# Shaping a nanobody against PurS

An arginine stood among the leucines of a helix in PurS, a subunit of phosphoribosylformylglycinamidine synthase from Cyanophyceae. This helix and a neighboring strand formed the target site for a designed nanobody.

Target sequence: MPLFNARVQVSLRPSVLDPAGEATRAAAARLGVEGVKRLRIGKAIELDLEAPDRATAQARLKLLSDRLLANPVIEDWSLDLAEAG

Starting nanobody: QVQLVESGGGLVQAGGSLRLSCAASGSSSIPELMGWYRQAPGKQRDFLAVIFTDGGTIYADSVKGRFTISRDNAKNTAYLQMNSLKVEDTAVYYCAAVDEDDDAAAYWGQGTQVTVSS

The predicted pose of the binder on its target:
């Protein structure tokens, strides 16, 4: 059965506040790193799956991302999917 | 209406193994996918693995090769076999399930503590 490698990027929608990002920006300023006007923190989730074909892999990753990996109210996600070698 | 009950957590020495179980109830159909997350103190919940009704699996890279997810559809139960445990695996482990006909959110169990001692 083909093996697929995937990377799912999850981020807060632009209109949603990111307290962790703001805290990190403020900490950077205290360390003397000036000029950071905006800092947003997201998640990169790297995973492998076995599936009979790419269409099945995409459908399973869409379900996983929509329902478990991202909070659909406040987050967006994107997918990079490749058949492993 | 899906209820999830985890069991099998406990204290184990590094290098050891544990098997977690998650029994699902309260639905007339089995969940399309069941899976496991964990959360260490002060950290976000981390994805570990999911399994679909047909036995298809997805693993986070961080646990591939050490953890194995399985399910018994007749018992509506998912399992997580954890081998070669490390102190860094210490966390509360949560079972999750997605009902095919419910597009709101996943259902979550209450969690089971796993502590790995050196």
């Amino acid at each position: 059965m083909p093996l697929f490698n995937a990377r799912v990027q999850v981020s807060l929608r632009p209109s949603v506040l990111d307290p962790a990002g703001e805290a990190t920006r403020a900490a950077a300023a205290r360390l003397g790193v000036e000029g950071v006007k905006r800092l947003r923190i997201g998640k990169a989730i790297e995973l492998d799956l076995e599936a009979p074909d790419r269409a099945t892999a995409q459908a399973r990753l869409k379900l996983l991302s929509d329902r478990l990996l991202a909070n659909p109210v406040i987050e967006d996600w994107s997918l990079d999917l490749a058949e492993a070698g | 209406q899906v209820q999830l009950v985890e069991s099998g957590g406990g204290l184990v020495q590094a290098g050891g193994s544990l098997r977690l179980s998650c029994a699902a109830s309260g639905s007339s159909s089995i969940p399309e996918l069941m899976g496991w997350y964990r959360q260490a103190p002060g950290k976000q919940r981390d994805f570990l693995a999911v399994i679909f009704t047909d036995g298809g699996t997805i693993y986070a890279d961080s646990v591939k090769g050490r953890f194995t997810i399985s399910r018994d559809n007749a018992k509506n139960t998912a399992y997580l076999q954890m081998n070669s445990l490390k102190v860094e695996d210490t966390a509360v482990y949560y079972c999750a399930a997605v009902d095919e006909d419910d597009d709101a959110a996943a259902y979550w169990g209450q969690g089971t503590q796993v502590t790995v001692s050196s």

Nothing was measured at the bench: all structures and effects on binding were computed. Residues were numbered sequentially along each chain, not by an antibody scheme.

In the starting model, binder residues L33, Y37, F47, V50, I58 and V98 covered the helix leucines. Binder Y59 and D61 paired with the backbone of the target strand, while binder D54 and K64 formed salt bridges with target R60 and D48, respectively.

## CDR3 and CDR1 along the helix

The first candidate, D103E, lengthened an acidic CDR3 residue that only grazed target R67. It ranked about level with the starting design and was not kept. The backbone of E103 formed a hydrogen bond to R67, and binder Q44 met target K43, but these contacts brought no evident advantage.

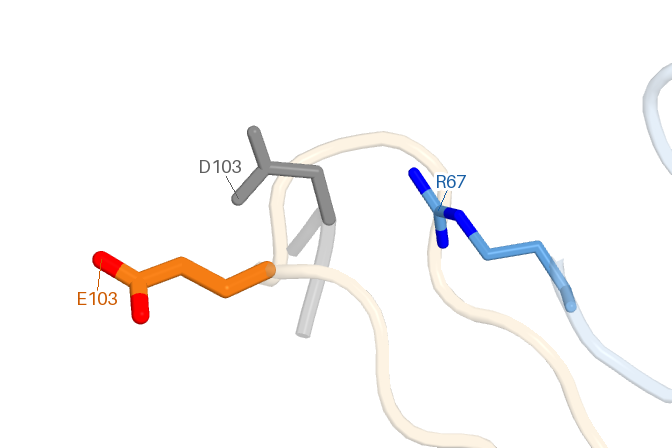
D103E near target R67, with the old side chain in gray, the new one in orange and the target residue in blue. Only one of the repeated predictions is pictured each time, with dashes for its possible hydrogen bonds; the text follows the consensus of the predictions, so the two can differ.

L33M replaced a CDR1 leucine that rested on target L63 and L68. The mutation was predicted to boost binding greatly, and this candidate became the best design so far. M33 retained those contacts and also reached target L64. The longer, unbranched methionine probably fitted between the helix leucines more closely while keeping the patch hydrophobic.

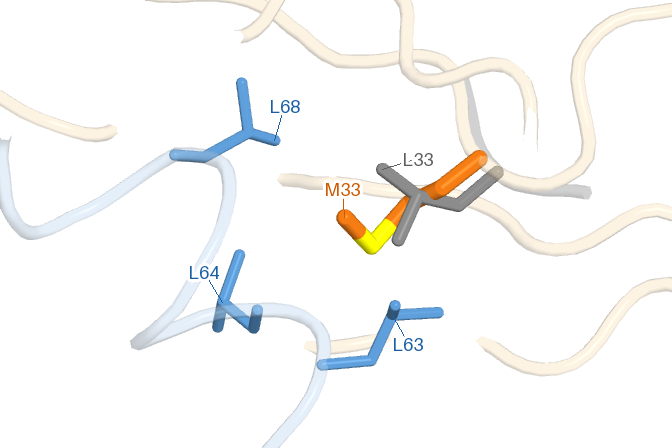
L33M beside target L63, L64 and L68.

## CDR2 between strand and helix

Y59V put a small, branched side chain on a binder residue whose backbone was hydrogen-bonded to that of target D48. Computed binding went down, and tyrosine stayed. V59 made the same bond, so the contacts did not explain the loss. The aromatic ring may have helped support this stretch of CDR2.

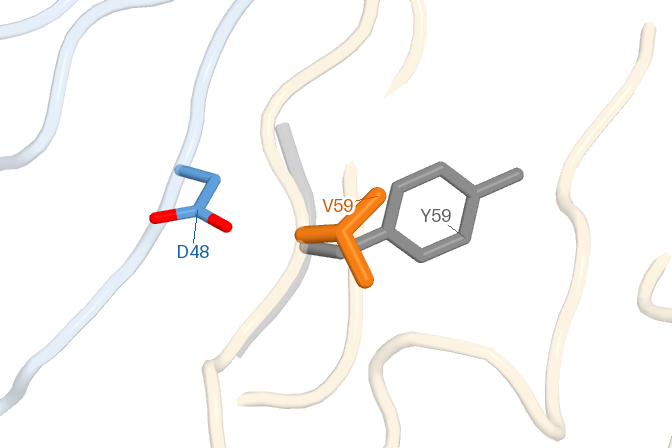
Y59V opposite target D48.

The next candidate carried V50R, at a CDR2 valine lying against target L64. It ranked far worse than the best design so far and was discarded. The nanobody could no longer be placed reliably on the target, plausibly because a long, charged side chain found neither room nor a countercharge among the leucines.

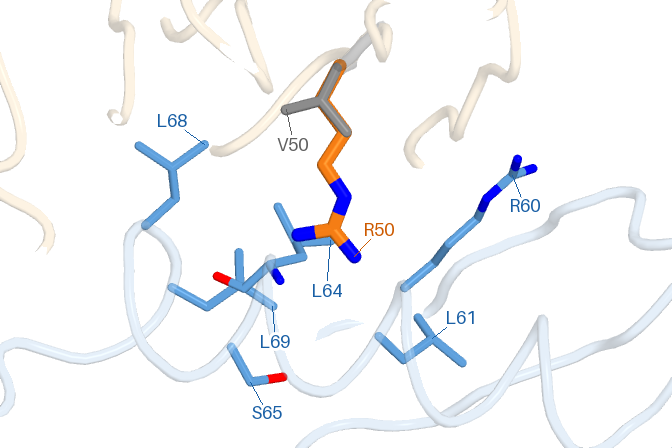
V50R laid onto the earlier design's pose, with target residues including L61, L64, L68 and L69.

Binder I58 spanned strand and helix, touching target L47, L49, R60 and L64, and I58F exchanged it for an aromatic residue. The calculation strongly disfavored the change, so isoleucine remained. No dependable binding arrangement emerged. Since both residues are hydrophobic, size or shape was the likely difficulty.

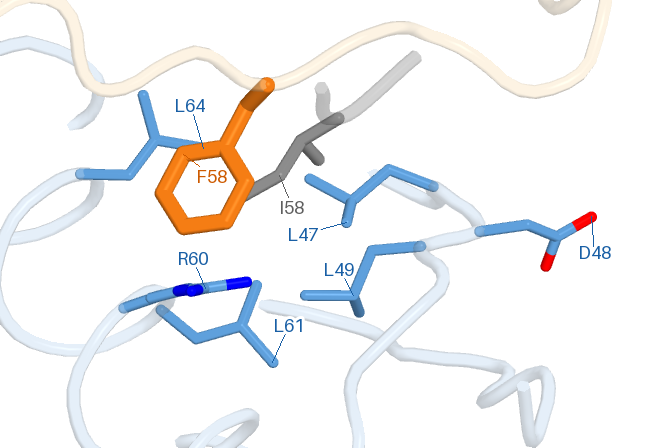
I58F among target residues including L47, L49, R60 and L64.

Y59F removed the hydroxyl from the binder tyrosine that paired, backbone to backbone, with target D48. This was predicted to be advantageous, and it joined L33M in the best design so far. The backbone bond persisted, and no new contact accounted for the gain. Taken with Y59V, the result suggested that the ring was useful and that its surroundings suited a less polar version.

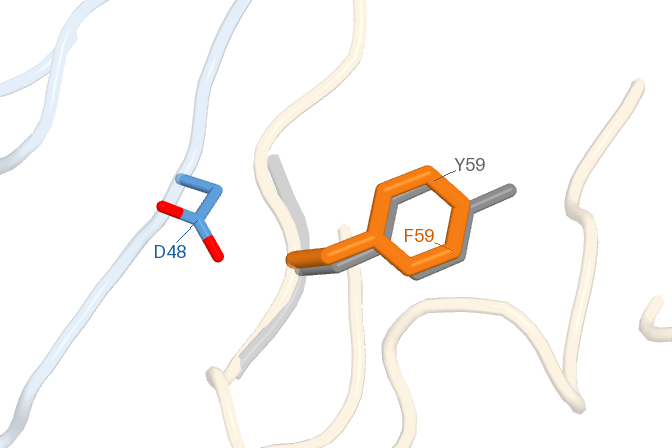
Y59F across from target D48.

## The loops around target R60 and R67

E32I/G56R/E100T altered all three binder CDRs. E32 had no stable contact, G56 lay at the fringe of target R60, and the backbone of E100 was hydrogen-bonded to target R67. Computed binding fell sharply, and the candidate was dropped. Its placement on the target was uncertain. An arginine near target R60 could have caused crowding or repulsion, and losing acidic residues could have reduced attraction to the helix arginines, but no single mutation could be blamed.

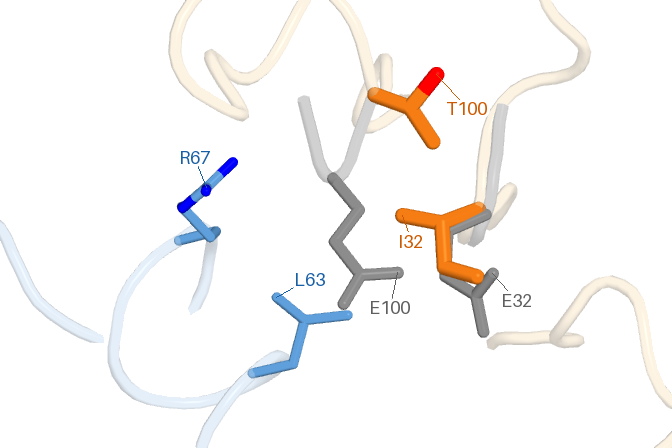
E32I and E100T superimposed on the earlier design's pose, with target L63 and R67.

A106S added a hydroxyl to a CDR3 alanine that touched target L68. It was predicted to be tolerated, without a gain, and was not carried forward. S106 formed a hydrogen bond to the backbone of target R67, while binder A96 now met L68. Trading a small nonpolar contact for a polar one apparently came out even.

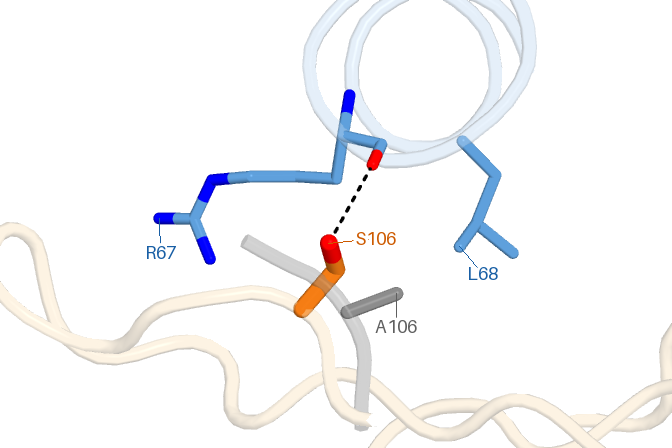
A106S next to target R67 and L68.

T53E/A104I/A105R changed binder residues that had little contact with the target: T53 and A105 had no lasting partner, and A104 only brushed target R67. The candidate ranked better, and all three mutations entered the best design so far.

E53 still lacked a partner and I104 remained marginal. Binder R105, however, formed hydrogen bonds to the backbone of target D66, R67 and A70, bonded to R67 through its own backbone, and lay against R67 and P72. Binder A96 and E100 gained contacts with target L68 and L63, respectively, while binder D102 lost its bond to R67 and A106 left L68. Arginine can donate hydrogen bonds to the carbonyls exposed at the end of a helix, which made R105 a plausible contributor, although its effect was not isolated.

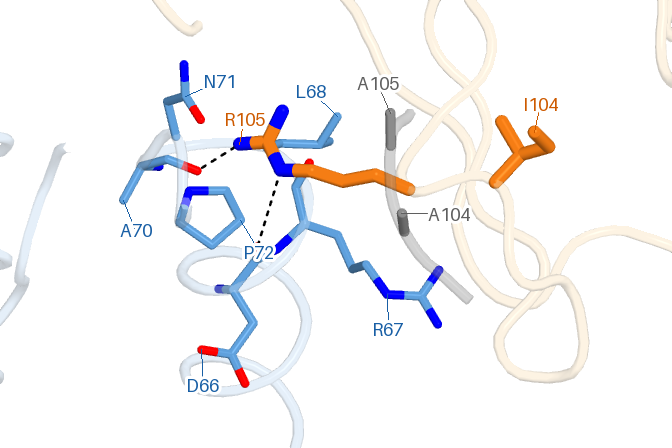
A105R and A104I with target D66, R67, L68, A70, N71 and P72.

## The leucine patch and its neighbors

I58Y/V98W/R105E involved well-connected binder residues. I58 touched target L47, L49, R60, L61 and L64, V98 rested on target R67 and L68, and R105 held the end of the helix. The combination was predicted to be severely damaging and was rejected. It gave no trustworthy model of the complex. The larger rings may have crowded the interface, and glutamate could not have replaced arginine as a hydrogen-bond donor, but these effects were inseparable.

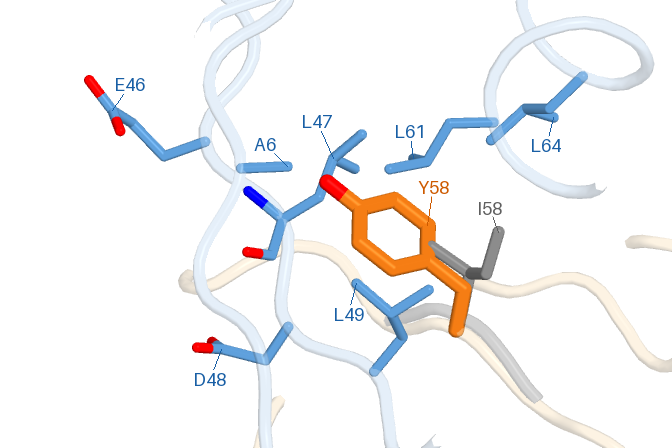
I58Y laid onto the earlier design's pose, with target residues including L47, L49, L61 and L64.

D99E extended a CDR3 aspartate whose backbone bonded to target R67. Computed binding hardly moved, and D99 was retained. E99 kept the bond, consistent with a contact that depended little on side-chain length. Nearby changes seemed to cancel: binder E32 met target L63 and the backbone of binder I104 bonded to R67, while binder E100 lost both of those partners and binder Y37 stopped packing against target L68.

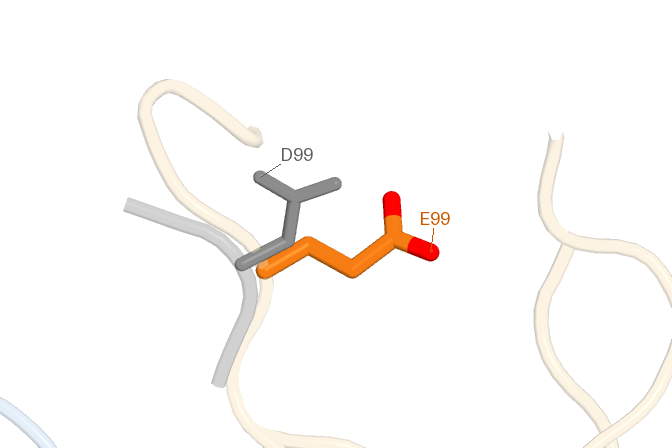
D99E, with no target residue near enough to be drawn.

With I58H, a polar ring replaced the binder isoleucine nestled among target L47, L49, R60, L61 and L64. The mutation was predicted to diminish binding greatly and was not adopted. The binding mode became uncertain, as it had with phenylalanine. Both results pointed to a recess that suited a compact aliphatic side chain better than a flat ring.

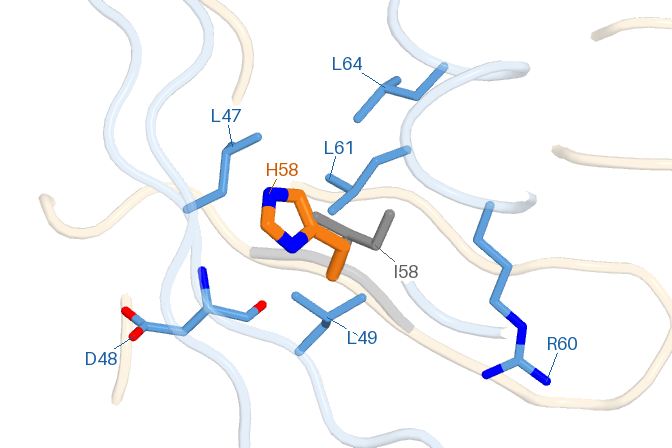
I58H superimposed on the earlier design's pose, with target residues including L47, L49, L61 and L64.

F59H placed histidine at the adjacent binder position, where phenylalanine made the backbone pairing with target D48. This candidate ranked far worse, and F59 stayed. H59 lost the hydrogen bond and only skimmed target E46, L47 and D48. Binder I58 also withdrew from target R60 and L61, and binder E100 lost its bond to target R67. The order at position 59, phenylalanine above tyrosine and both above valine and histidine, suggested that a large, nonpolar ring helped seat CDR2.

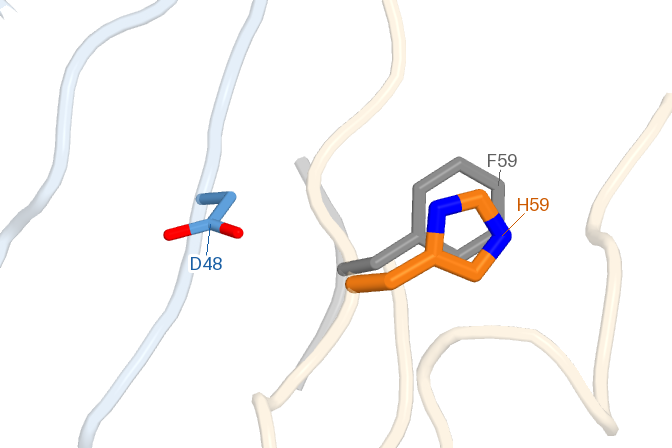
F59H facing target D48.

## The flanks of the helix

E32W introduced a large aromatic residue in CDR1, where glutamate made only glancing contact with target L63. The calculation neither favored nor disfavored it, leaving the best design so far unchanged. W32 lay against L63, and the backbones of binder D101 and I104 bonded to target R67, but binder E100 lost its contacts with both. This edge apparently had room for bulk, with the new contacts merely replacing old ones.

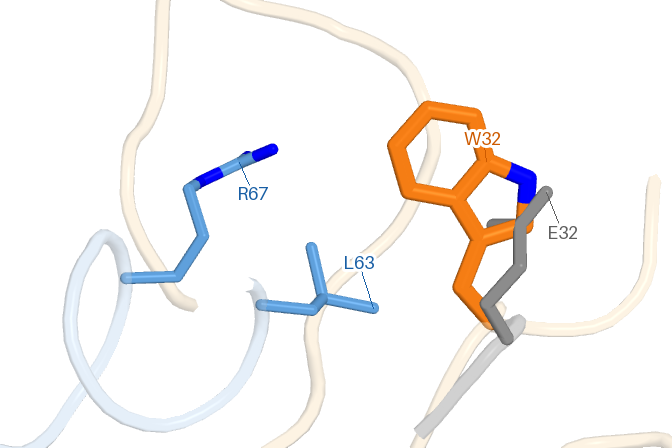
E32W alongside target L63 and R67.

G56Y added a ring to the CDR2 glycine just within reach of target R60. Computed binding dropped steeply, so glycine was kept. The complex had no well-defined arrangement. Tyrosine may have collided with the target, or the loop may have needed a backbone shape that glycine adopts most easily. Either explanation also fitted the earlier candidate containing G56R.

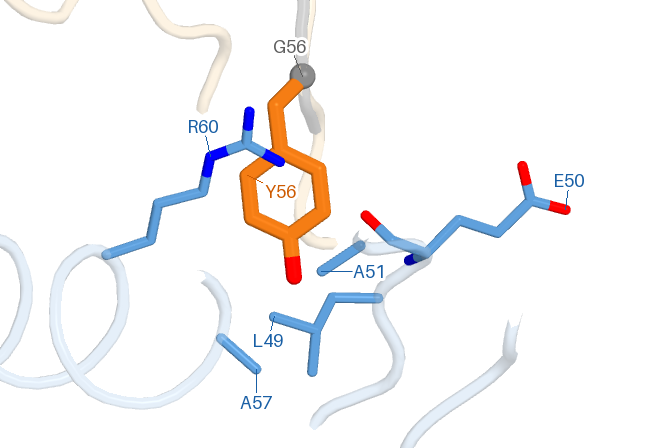
G56Y laid onto the earlier design's pose, with target L49, E50, A51, A57 and R60.

In F59I/V98E/I104N, the binder residues replaced were F59, paired with the backbone of target D48; V98, resting on target R67 and L68; and I104, at the margin of R67. The candidate was heavily disfavored by the calculation and set aside. No reliable placement was found. Losing the ring at position 59 and pressing a charge against target L68 were both plausible causes, though the individual contributions remained unknown.

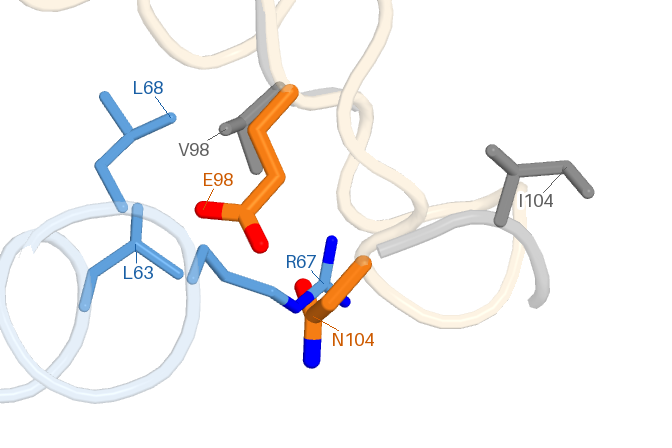
V98E and I104N superimposed on the earlier design's pose, with target L63, R67 and L68.

## The whole interface

The best design overall carried L33M/T53E/Y59F/A104I/A105R. It ranked far better than the starting nanobody, and its interface was predicted with confidence.

Final sequence: QVQLVESGGGLVQAGGSLRLSCAASGSSSIPEMMGWYRQAPGKQRDFLAVIFEDGGTIFADSVKGRFTISRDNAKNTAYLQMNSLKVEDTAVYYCAAVDEDDDIRAYWGQGTQVTVSS

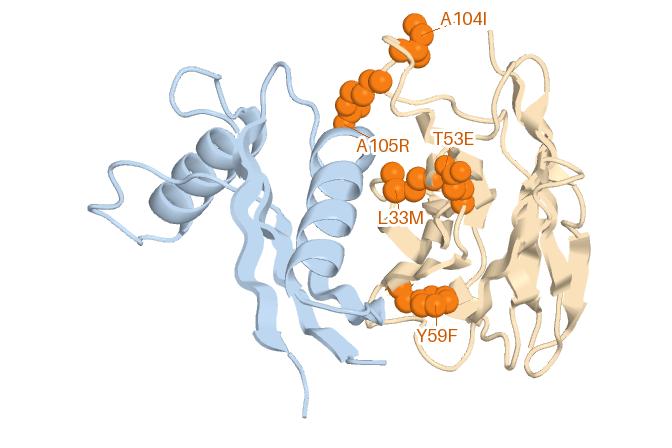
The whole final complex, with the target in pale blue, the binder in pale orange and the side chains that differ from the start as orange spheres.

Against PurS, the predictions favored a close hydrophobic fit over the target leucines: flexible methionine at binder position 33, compact aliphatic residues at 50 and 58, and support from Y37, F47, V98 and W108. Along the target strand, they favored backbone pairing, with phenylalanine the best residue tried at binder position 59. The salt bridges from binder D54 and K64 persisted but were never varied. At the end of the helix, the favored design met target R67 with CDR3 backbone hydrogen bonds and reached the target backbone with R105, whose benefit was seen only together with T53E and A104I.

The predictions argued against arginine at binder position 50, rings at 58, valine or histidine at 59, and bulk in place of G56. More tentatively, since the evidence came from combined mutations, they also discouraged bulk or charge at 98 and an acid at 105. Binder positions 32, 99, 103 and 106 accepted the substitutions tried, but gained no predicted binding from them.